Nanobody design against a bacterial DUF6036 domain-containing protein

Target sequence: MGKTSVRFASVEDVIVHKVIAGRPRDLEDVRSILIKNPGVDLAYVRRWLKEFSEALAEPFLERFEQTWEESQ

Starting nanobody, numbered sequentially along the chain: QVQLQESGGGLVQPGGSLRLSCAASGSILSFFIMGWYRQAPGKQRELVAAIFNDGGTIYADSVKGRFTISRDNAKNTVYLQMNSLKPEDTAVYYCTAMEYRSDELYWGQGTQVTVSS

Folding the sequences together gives this model.
């Protein structure tokens, strides 16, 4: 048995990654994830997307919010 | 606690190349994102490139086409290949990492890259 502790990707981390990648398939995946996981920690997702949006001067947070709205 | 150790910086002429390395004290598979920031004297720190746990990459516009981020999971190391270097690339380069479900980035101590005649 391995001794290395490895964290599994959370649903929230997957969402963050896919929104940043921003390909049409990635955003389709985010919609599906949001529908299947109504308990997702939106505050966590929004905080990190804001951080990365500022770091890269890219509208990642806005991209997520549009995808979130479309999944309602 | 995670430790990140950069290497590979130095003095290079414009148009030259350098490869930066960042060795992690543990498995890089435990990080959601690893990347490189840089800070020139008197300027704000800026993200240069990042690589996700699945191999996806992102780059600042200023380095697209010139820099390539990559990783070697067996060596727990992330690389930044910097080609066609310009004086504007002169900065301290910091390796960074973010664990899954983390509120913080981990930072290395930095390695100096100087592009000058």
């Amino acid at each position: 048995m391995g001794k290395t502790s490895v964290r599994f990707a959370s649903v929230e981390d997957v969402i963050v990654h896919k929104v940043i990648a921003g390909r049409p398939r990635d955003l389709e995946d985010v919609r599906s994830i949001l529908i299947k996981n109504p308990g997702v920690d939106l505050a966590y997702v929004r905080r990190w997307l804001k951080e990365f949006s500022e770091a890269l001067a890219e509208p990642f947070l806005e991209r997520f919010e549009q995808t979130w709205e479309e999944s309602q | 606690q995670v430790q990140l150790q950069e290497s590979g910086g130095g003095l290079v002429q414009p148009g030259g190349s350098l490869r930066l390395s960042c060795a992690a004290s543990g498995s890089i598979l435990s990080f959601f994102i690893m990347g490189w920031y840089r800070q020139a004297p008197g300027k704000q720190r800026e993200l240069v490139a990042a690589i996700f746990n699945d191999g996806g990459t992102i780059y600042a516009d200023s380095v697209k086409g010139r820099f390539t981020i990559s990783r070697d999971n067996a060596k727990n190391t992330v690389y930044l290949q910097m080609n066609s270097l310009k004086p504007e690339d002169t900065a301290v380069y910091y390796c960074t990492a973010m664990e899954y479900r983390s509120d913080e980035l981990y930072w290395g101590q930095g390695t100096q890259v100087t592009v000058s005649s």

All structures and outcomes here are computed predictions, and none has been checked by experiment.

1. Does predicted binding rise after S30→N in the binder's CDR1? Result: No, it stays about flat. The model cannot settle where the nanobody sits with either small polar residue, so there are no reliable contacts to compare. The starting design remains the current lead.

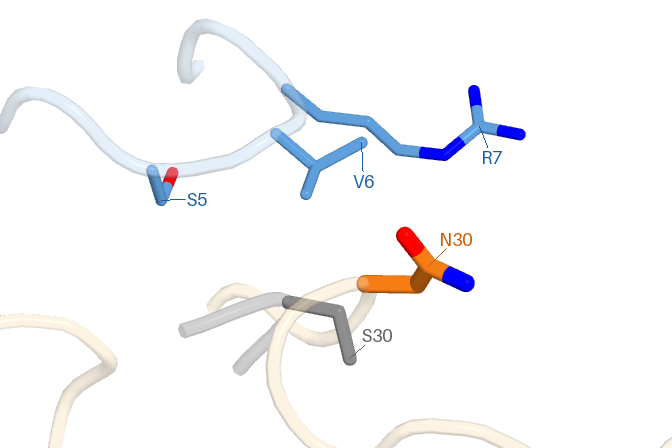
S30→N with target S5, V6 and R7, showing the old side chain in gray, the new in orange and target residues in blue. The close-ups each come from a single predicted structure, whose polar contacts are dashed; the discussion ignores those that don't recur across predictions.

2. Would Y100→D + R101→A tighten or loosen the modelled grip? Result: Loosen it. CDR3 gives up an aromatic ring and a positive charge while gaining an acid. Neither version docks convincingly, so contacts cannot explain the drop.

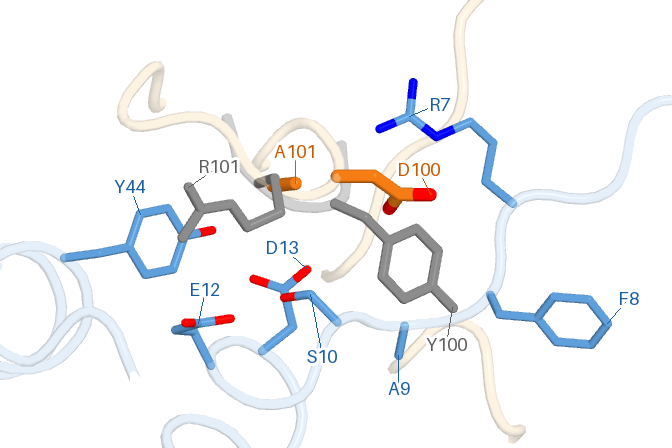
Y100→D + R101→A with target R7 to S10, D13 and Y44.

3. Up, down or flat: predicted binding after F32→I + Y100→T? Result: Down. Aromatic residues in CDR1 and CDR3 become smaller, branched ones. The placement stays uncertain, and neither replacement can be singled out.

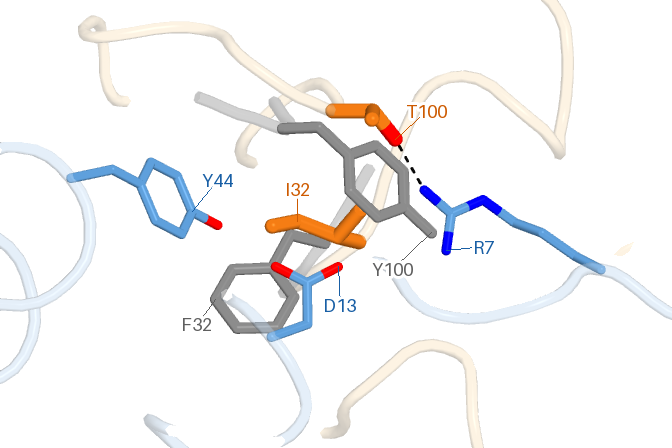
F32→I + Y100→T with target R7, D13 and Y44, the old binder overlaid on the new pose.

4. Is predicted binding enhanced by I33→Q + S102→Y? Result: No, diminished. CDR1 trades a hydrophobic side chain for a polar one and CDR3 gains a ring, but no dependable interface emerges to show why that hurts.

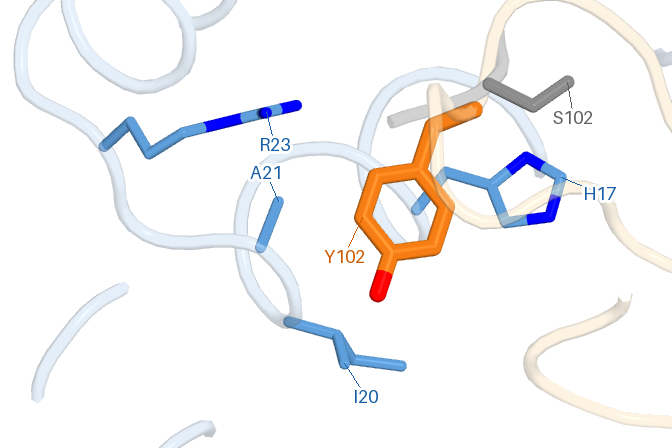
S102→Y with target H17, I20, A21 and R23, the old binder overlaid on the new pose.

5. Does computed binding rise after S27→I + S102→F? Result: No, it is roughly unchanged. Extra hydrophobic surface on CDR1 and CDR3 leaves the docking unresolved, and the starting design is still the current lead.

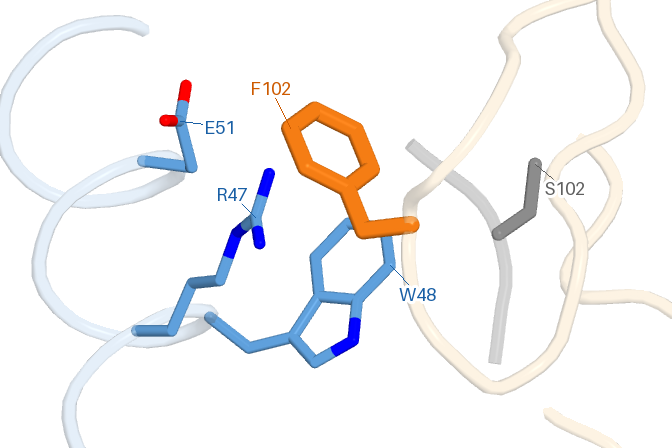
S102→F with target R47, W48 and E51, the old binder overlaid on the new pose.

6. Would M98→K + Y100→V tighten or loosen the predicted grip? Result: Tighten it, by a lot. A well-defined pose appears. In CDR3, K98 forms a salt bridge with target D13, hydrogen-bonds to Y44 and lies against W48, while V100 rests on the target's F8, A9 and S10 loop. Lysine offers a charged tip that methionine lacks, and compact valine may fit the loop better than tyrosine. The two share the credit, and this design becomes the current lead.

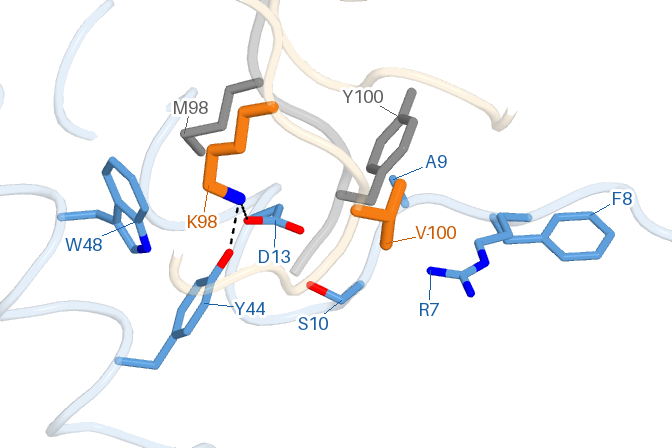
M98→K + Y100→V with target R7 to S10, D13, Y44 and W48.

7. Up, down or flat: modelled binding after D103→W? Result: Up. This CDR3 position keeps its backbone hydrogen bond to target R47, and the new ring spreads over A43, Y44 and R47. Covering that helix face probably outweighs the lost contact between binder R101 and target S10. W103 joins the current lead.

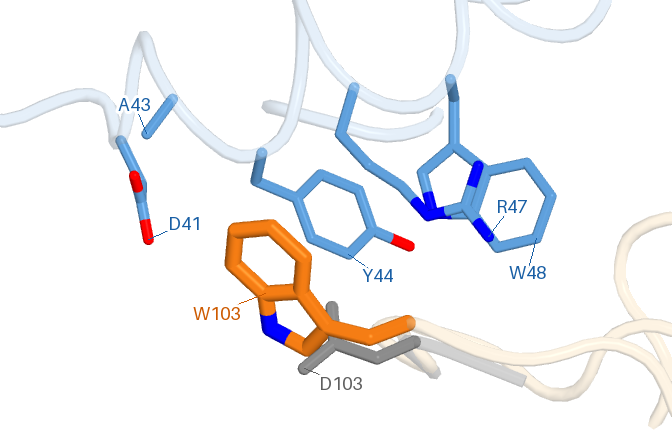
D103→W with target D41, A43, Y44, R47 and W48.

8. Is predicted binding enhanced by S102→V + E104→W? Result: No, greatly diminished. V102 keeps the backbone hydrogen bonds to target Y44 and W48. Binder E104 only brushed target R47 and W48, and tryptophan merely grazes W48, so its bulk buys little. Binder R101 regains target S10, but binder I58 leaves target I20. These shifts do not fully explain so large a fall.

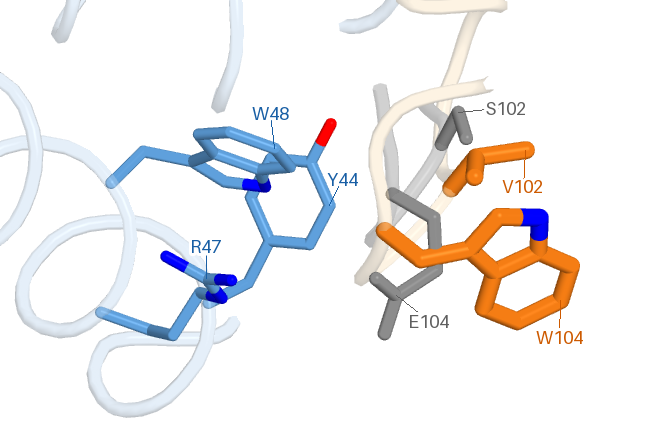
S102→V + E104→W with target Y44, R47 and W48.

9. Does computed binding rise after D54→H + I58→F in CDR2? Result: No, it falls sharply. In the current lead, D54 skims target H17 and I58 sits against target I20. With both replaced, the model can no longer place the binder reliably. Phenylalanine may crowd I20, though the histidine could also contribute.

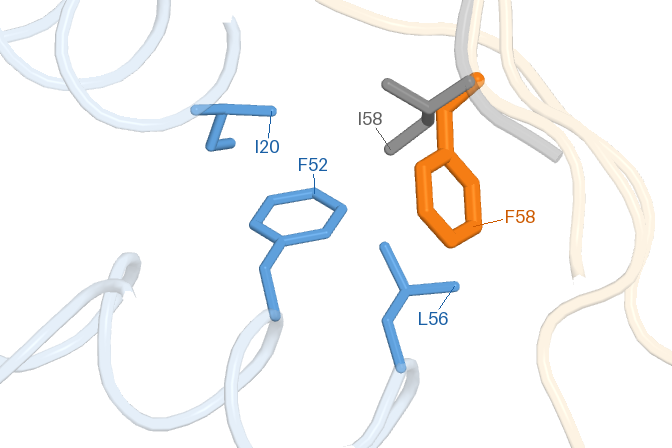
I58→F with target I20, F52 and L56, the variant overlaid on the earlier pose.

10. Would F32→Y + V100→L tighten or loosen the modelled grip? Result: Loosen it. Y32 adds a hydrogen bond to the backbone of target D13 and still meets D13 and H17, but loses A9. L100 touches target A9 and D13, giving up valine's contacts with R7 and F8. Binder R101 also loses a salt bridge to target D41 and its packing against Y44. The new bond apparently cannot repay these losses.

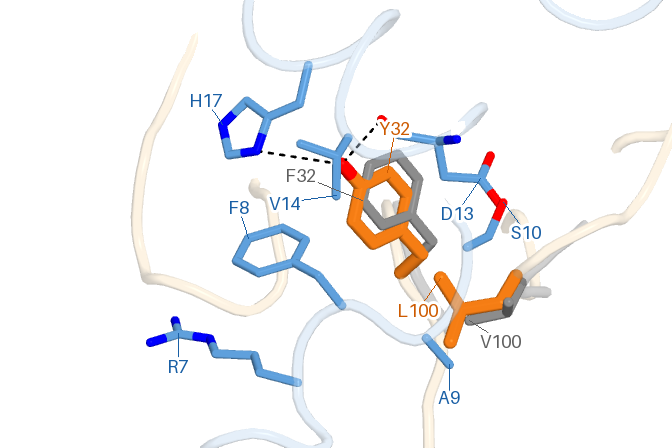
F32→Y + V100→L with target R7 to S10, D13, V14 and H17.

11. Up, down or flat: predicted binding after N53→A + D54→T? Result: Far down. The pose becomes uncertain. Binder N53 had hydrogen-bonded to the backbone of target F8, which alanine's side chain cannot do. That seems a likelier cause than disturbing D54's faint contact with target H17, but the pair is not separated.

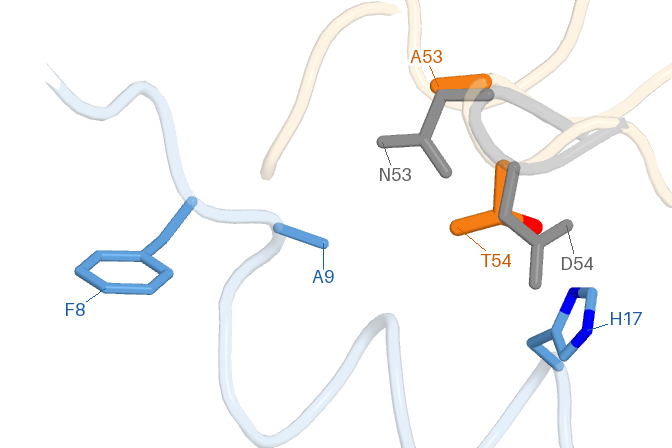
N53→A + D54→T with target F8, A9 and H17.

12. Is computed binding enhanced by F32→N + D54→H? Result: No, diminished. N32 hydrogen-bonds to target D13 but abandons A9 and H17, which phenylalanine covered, and H54 finds no lasting partner. Binder R101 trades packing against target Y44 for S10, and binder I58 slips off target I20. Again, a polar bond at position 32 seems a poor exchange for broad packing.

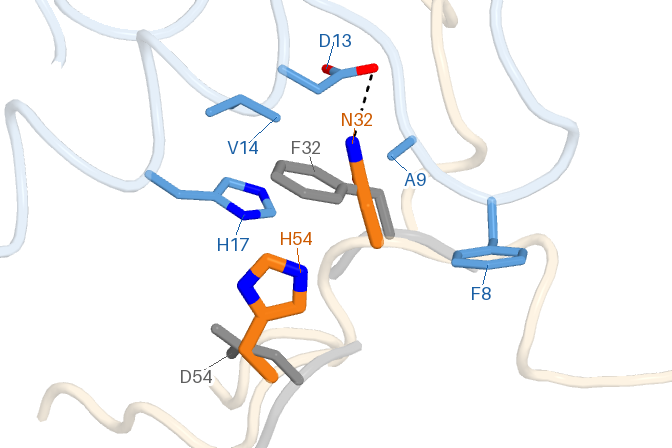
F32→N + D54→H with target F8, A9, D13, V14 and H17.

13. Does predicted binding rise after G56→S + S102→A? Result: Yes, it rises. In CDR2, glycine had no stable contact, whereas S56 hydrogen-bonds to target H17. A102 preserves the backbone bonds to target Y44 and W48, so these need no serine hydroxyl. Binder R101 shifts its packing from target Y44 to S10. The added bond plausibly helps, though it is not tested alone, and both replacements enter the current lead.

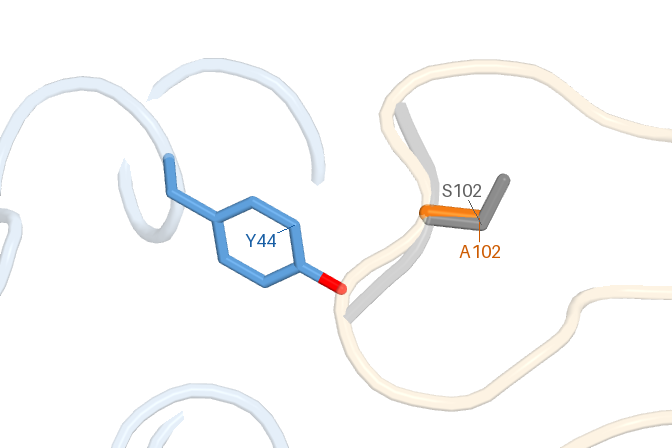
S102→A with target Y44.

14. Would V100→Y + W103→D tighten or loosen the predicted grip? Result: Loosen it considerably. Both positions revert to their starting residues. Y100 reaches target R7 and A9 but not S10, and D103 holds only the backbone bond to R47, uncovering the helix face. Binder N53 loses its bond to target F8, and binder E104 its salt bridge to target R47. A new contact between binder F52 and target I20 does not appear to compensate.

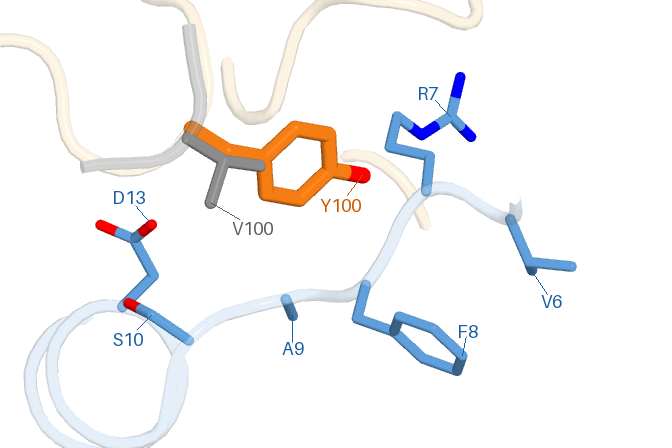
V100→Y with target V6 to S10 and D13.

15. Up, down or flat: modelled binding after E104→Q + L105→M? Result: Up. Q104 gives up the salt bridge with target R47 and only brushes R47 and W48. At the end of CDR3, M105 keeps leucine's contact with target W48 and extends to E51. Methionine's flexible reach may matter more than the lost charge pair. Both are carried into the current lead.

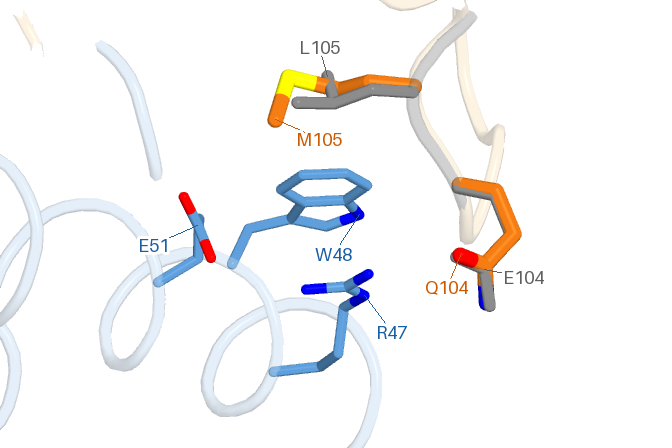
E104→Q + L105→M with target R47, W48 and E51.

16. Is predicted binding enhanced by R101→E + A102→V? Result: No, severely diminished. These binder positions had made backbone hydrogen bonds to target D13, Y44 and W48, and now no trustworthy pose remains. Glutamate may be repelled by the acidic D13, and branched valine may crowd the loop. Valine at 102 also featured in design 8's steep fall.

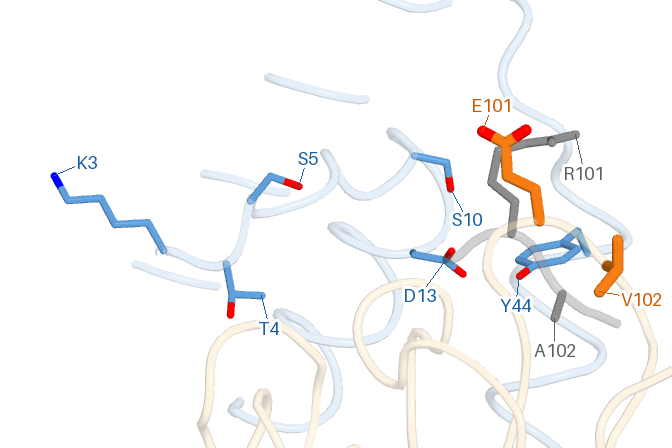
R101→E + A102→V with target K3, T4, S5, S10, D13 and Y44.

17. Does computed binding rise after F52→L + R101→N? Result: No, it drops steeply. Binder L52 in CDR2 still meets target H17, and N101 retains the backbone bonds to D13 and Y44. The contacts do not explain the drop, though the lost ring or positive charge could matter.

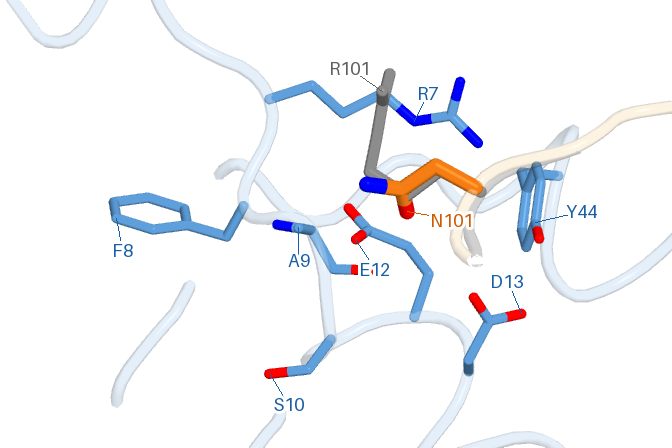
R101→N with target R7 to S10, E12, D13 and Y44.

18. Would F32→L + W103→D tighten or loosen the modelled grip? Result: Loosen it greatly. L32 touches target D13 but no longer A9 or H17. D103 gains a salt bridge to target R47 at the cost of tryptophan's packing and the backbone bond. Binder Y37 and M105 both lose target E51, and binder A102 loses its bond to Y44. Removing both rings seems to unsettle the wider interface.

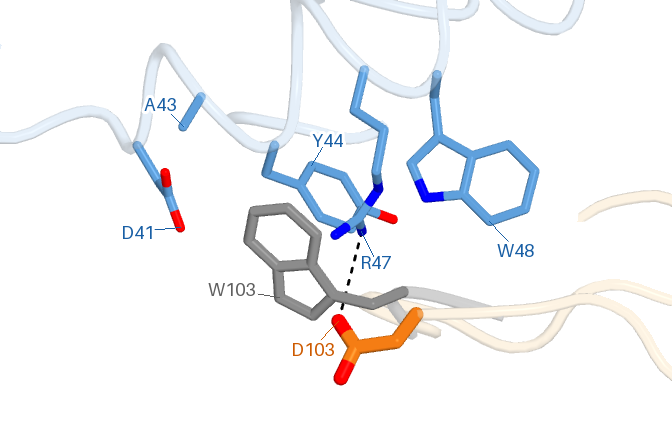
W103→D with target D41, A43, Y44, R47 and W48.

19. Up, down or flat: predicted binding after F52→N? Result: Far down. Binder F52 had rested against target H17, and this one replacement leaves the docking uncertain. Together with design 17, it suggests that H17 is best met by an aromatic ring here.

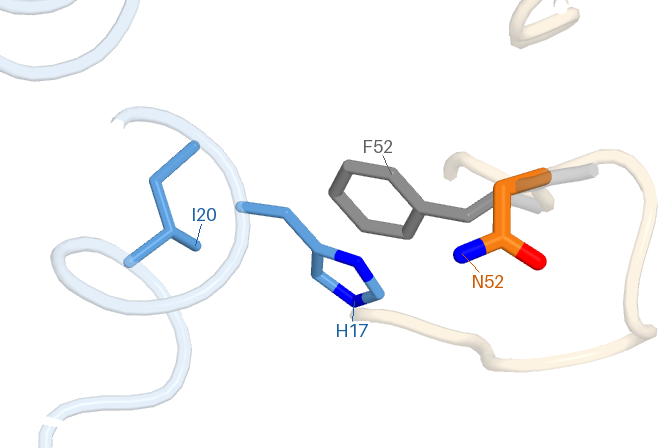
F52→N with target H17 and I20, the variant overlaid on the earlier pose.

The best overall is design 15, predicted to bind far better than the start. It carries M98→K + Y100→V + D103→W + G56→S + S102→A + E104→Q + L105→M.

Final sequence: QVQLQESGGGLVQPGGSLRLSCAASGSILSFFIMGWYRQAPGKQRELVAAIFNDGSTIYADSVKGRFTISRDNAKNTVYLQMNSLKPEDTAVYYCTAKEVRAWQMYWGQGTQVTVSS

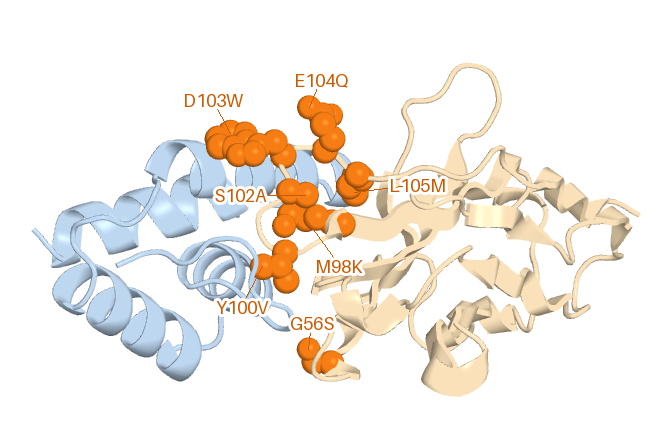
The final complex, with the target pale blue, the binder pale orange and side chains that differ from the start as orange spheres.

For this target, the predictions favor a CDR3 with lysine at 98 to meet target D13, Y44 and W48, compact valine at 100 against the target's F8 to S10 loop, and tryptophan at 103 across target A43, Y44 and R47. Binder positions 101 and 102 bond through their backbones and fare best as arginine and alanine. Methionine at 105, accompanied by glutamine at 104, spans target W48 and E51.

Around target H17, they favor phenylalanines at binder 32 and 52 and a hydrogen-bonding serine at 56, with binder N53 bonding to target F8 and binder I58 against target I20. Binder I33 rests on target F52. The framework also takes part: binder Y37 and R45 make polar contacts with target E51, and binder L47 lies against target F52, A55 and L56. Binder D61 sits near the like-charged target E58, but no framework replacement was tried.

The predictions argue against asparagine at binder 52 and aspartate at 103. Less firmly, since these came in pairs, they disfavor replacing F32, N53 or R101, enlarging positions 58, 100 or 104, and putting valine at 102. Above all, they discourage trading broad packing for a lone polar bond.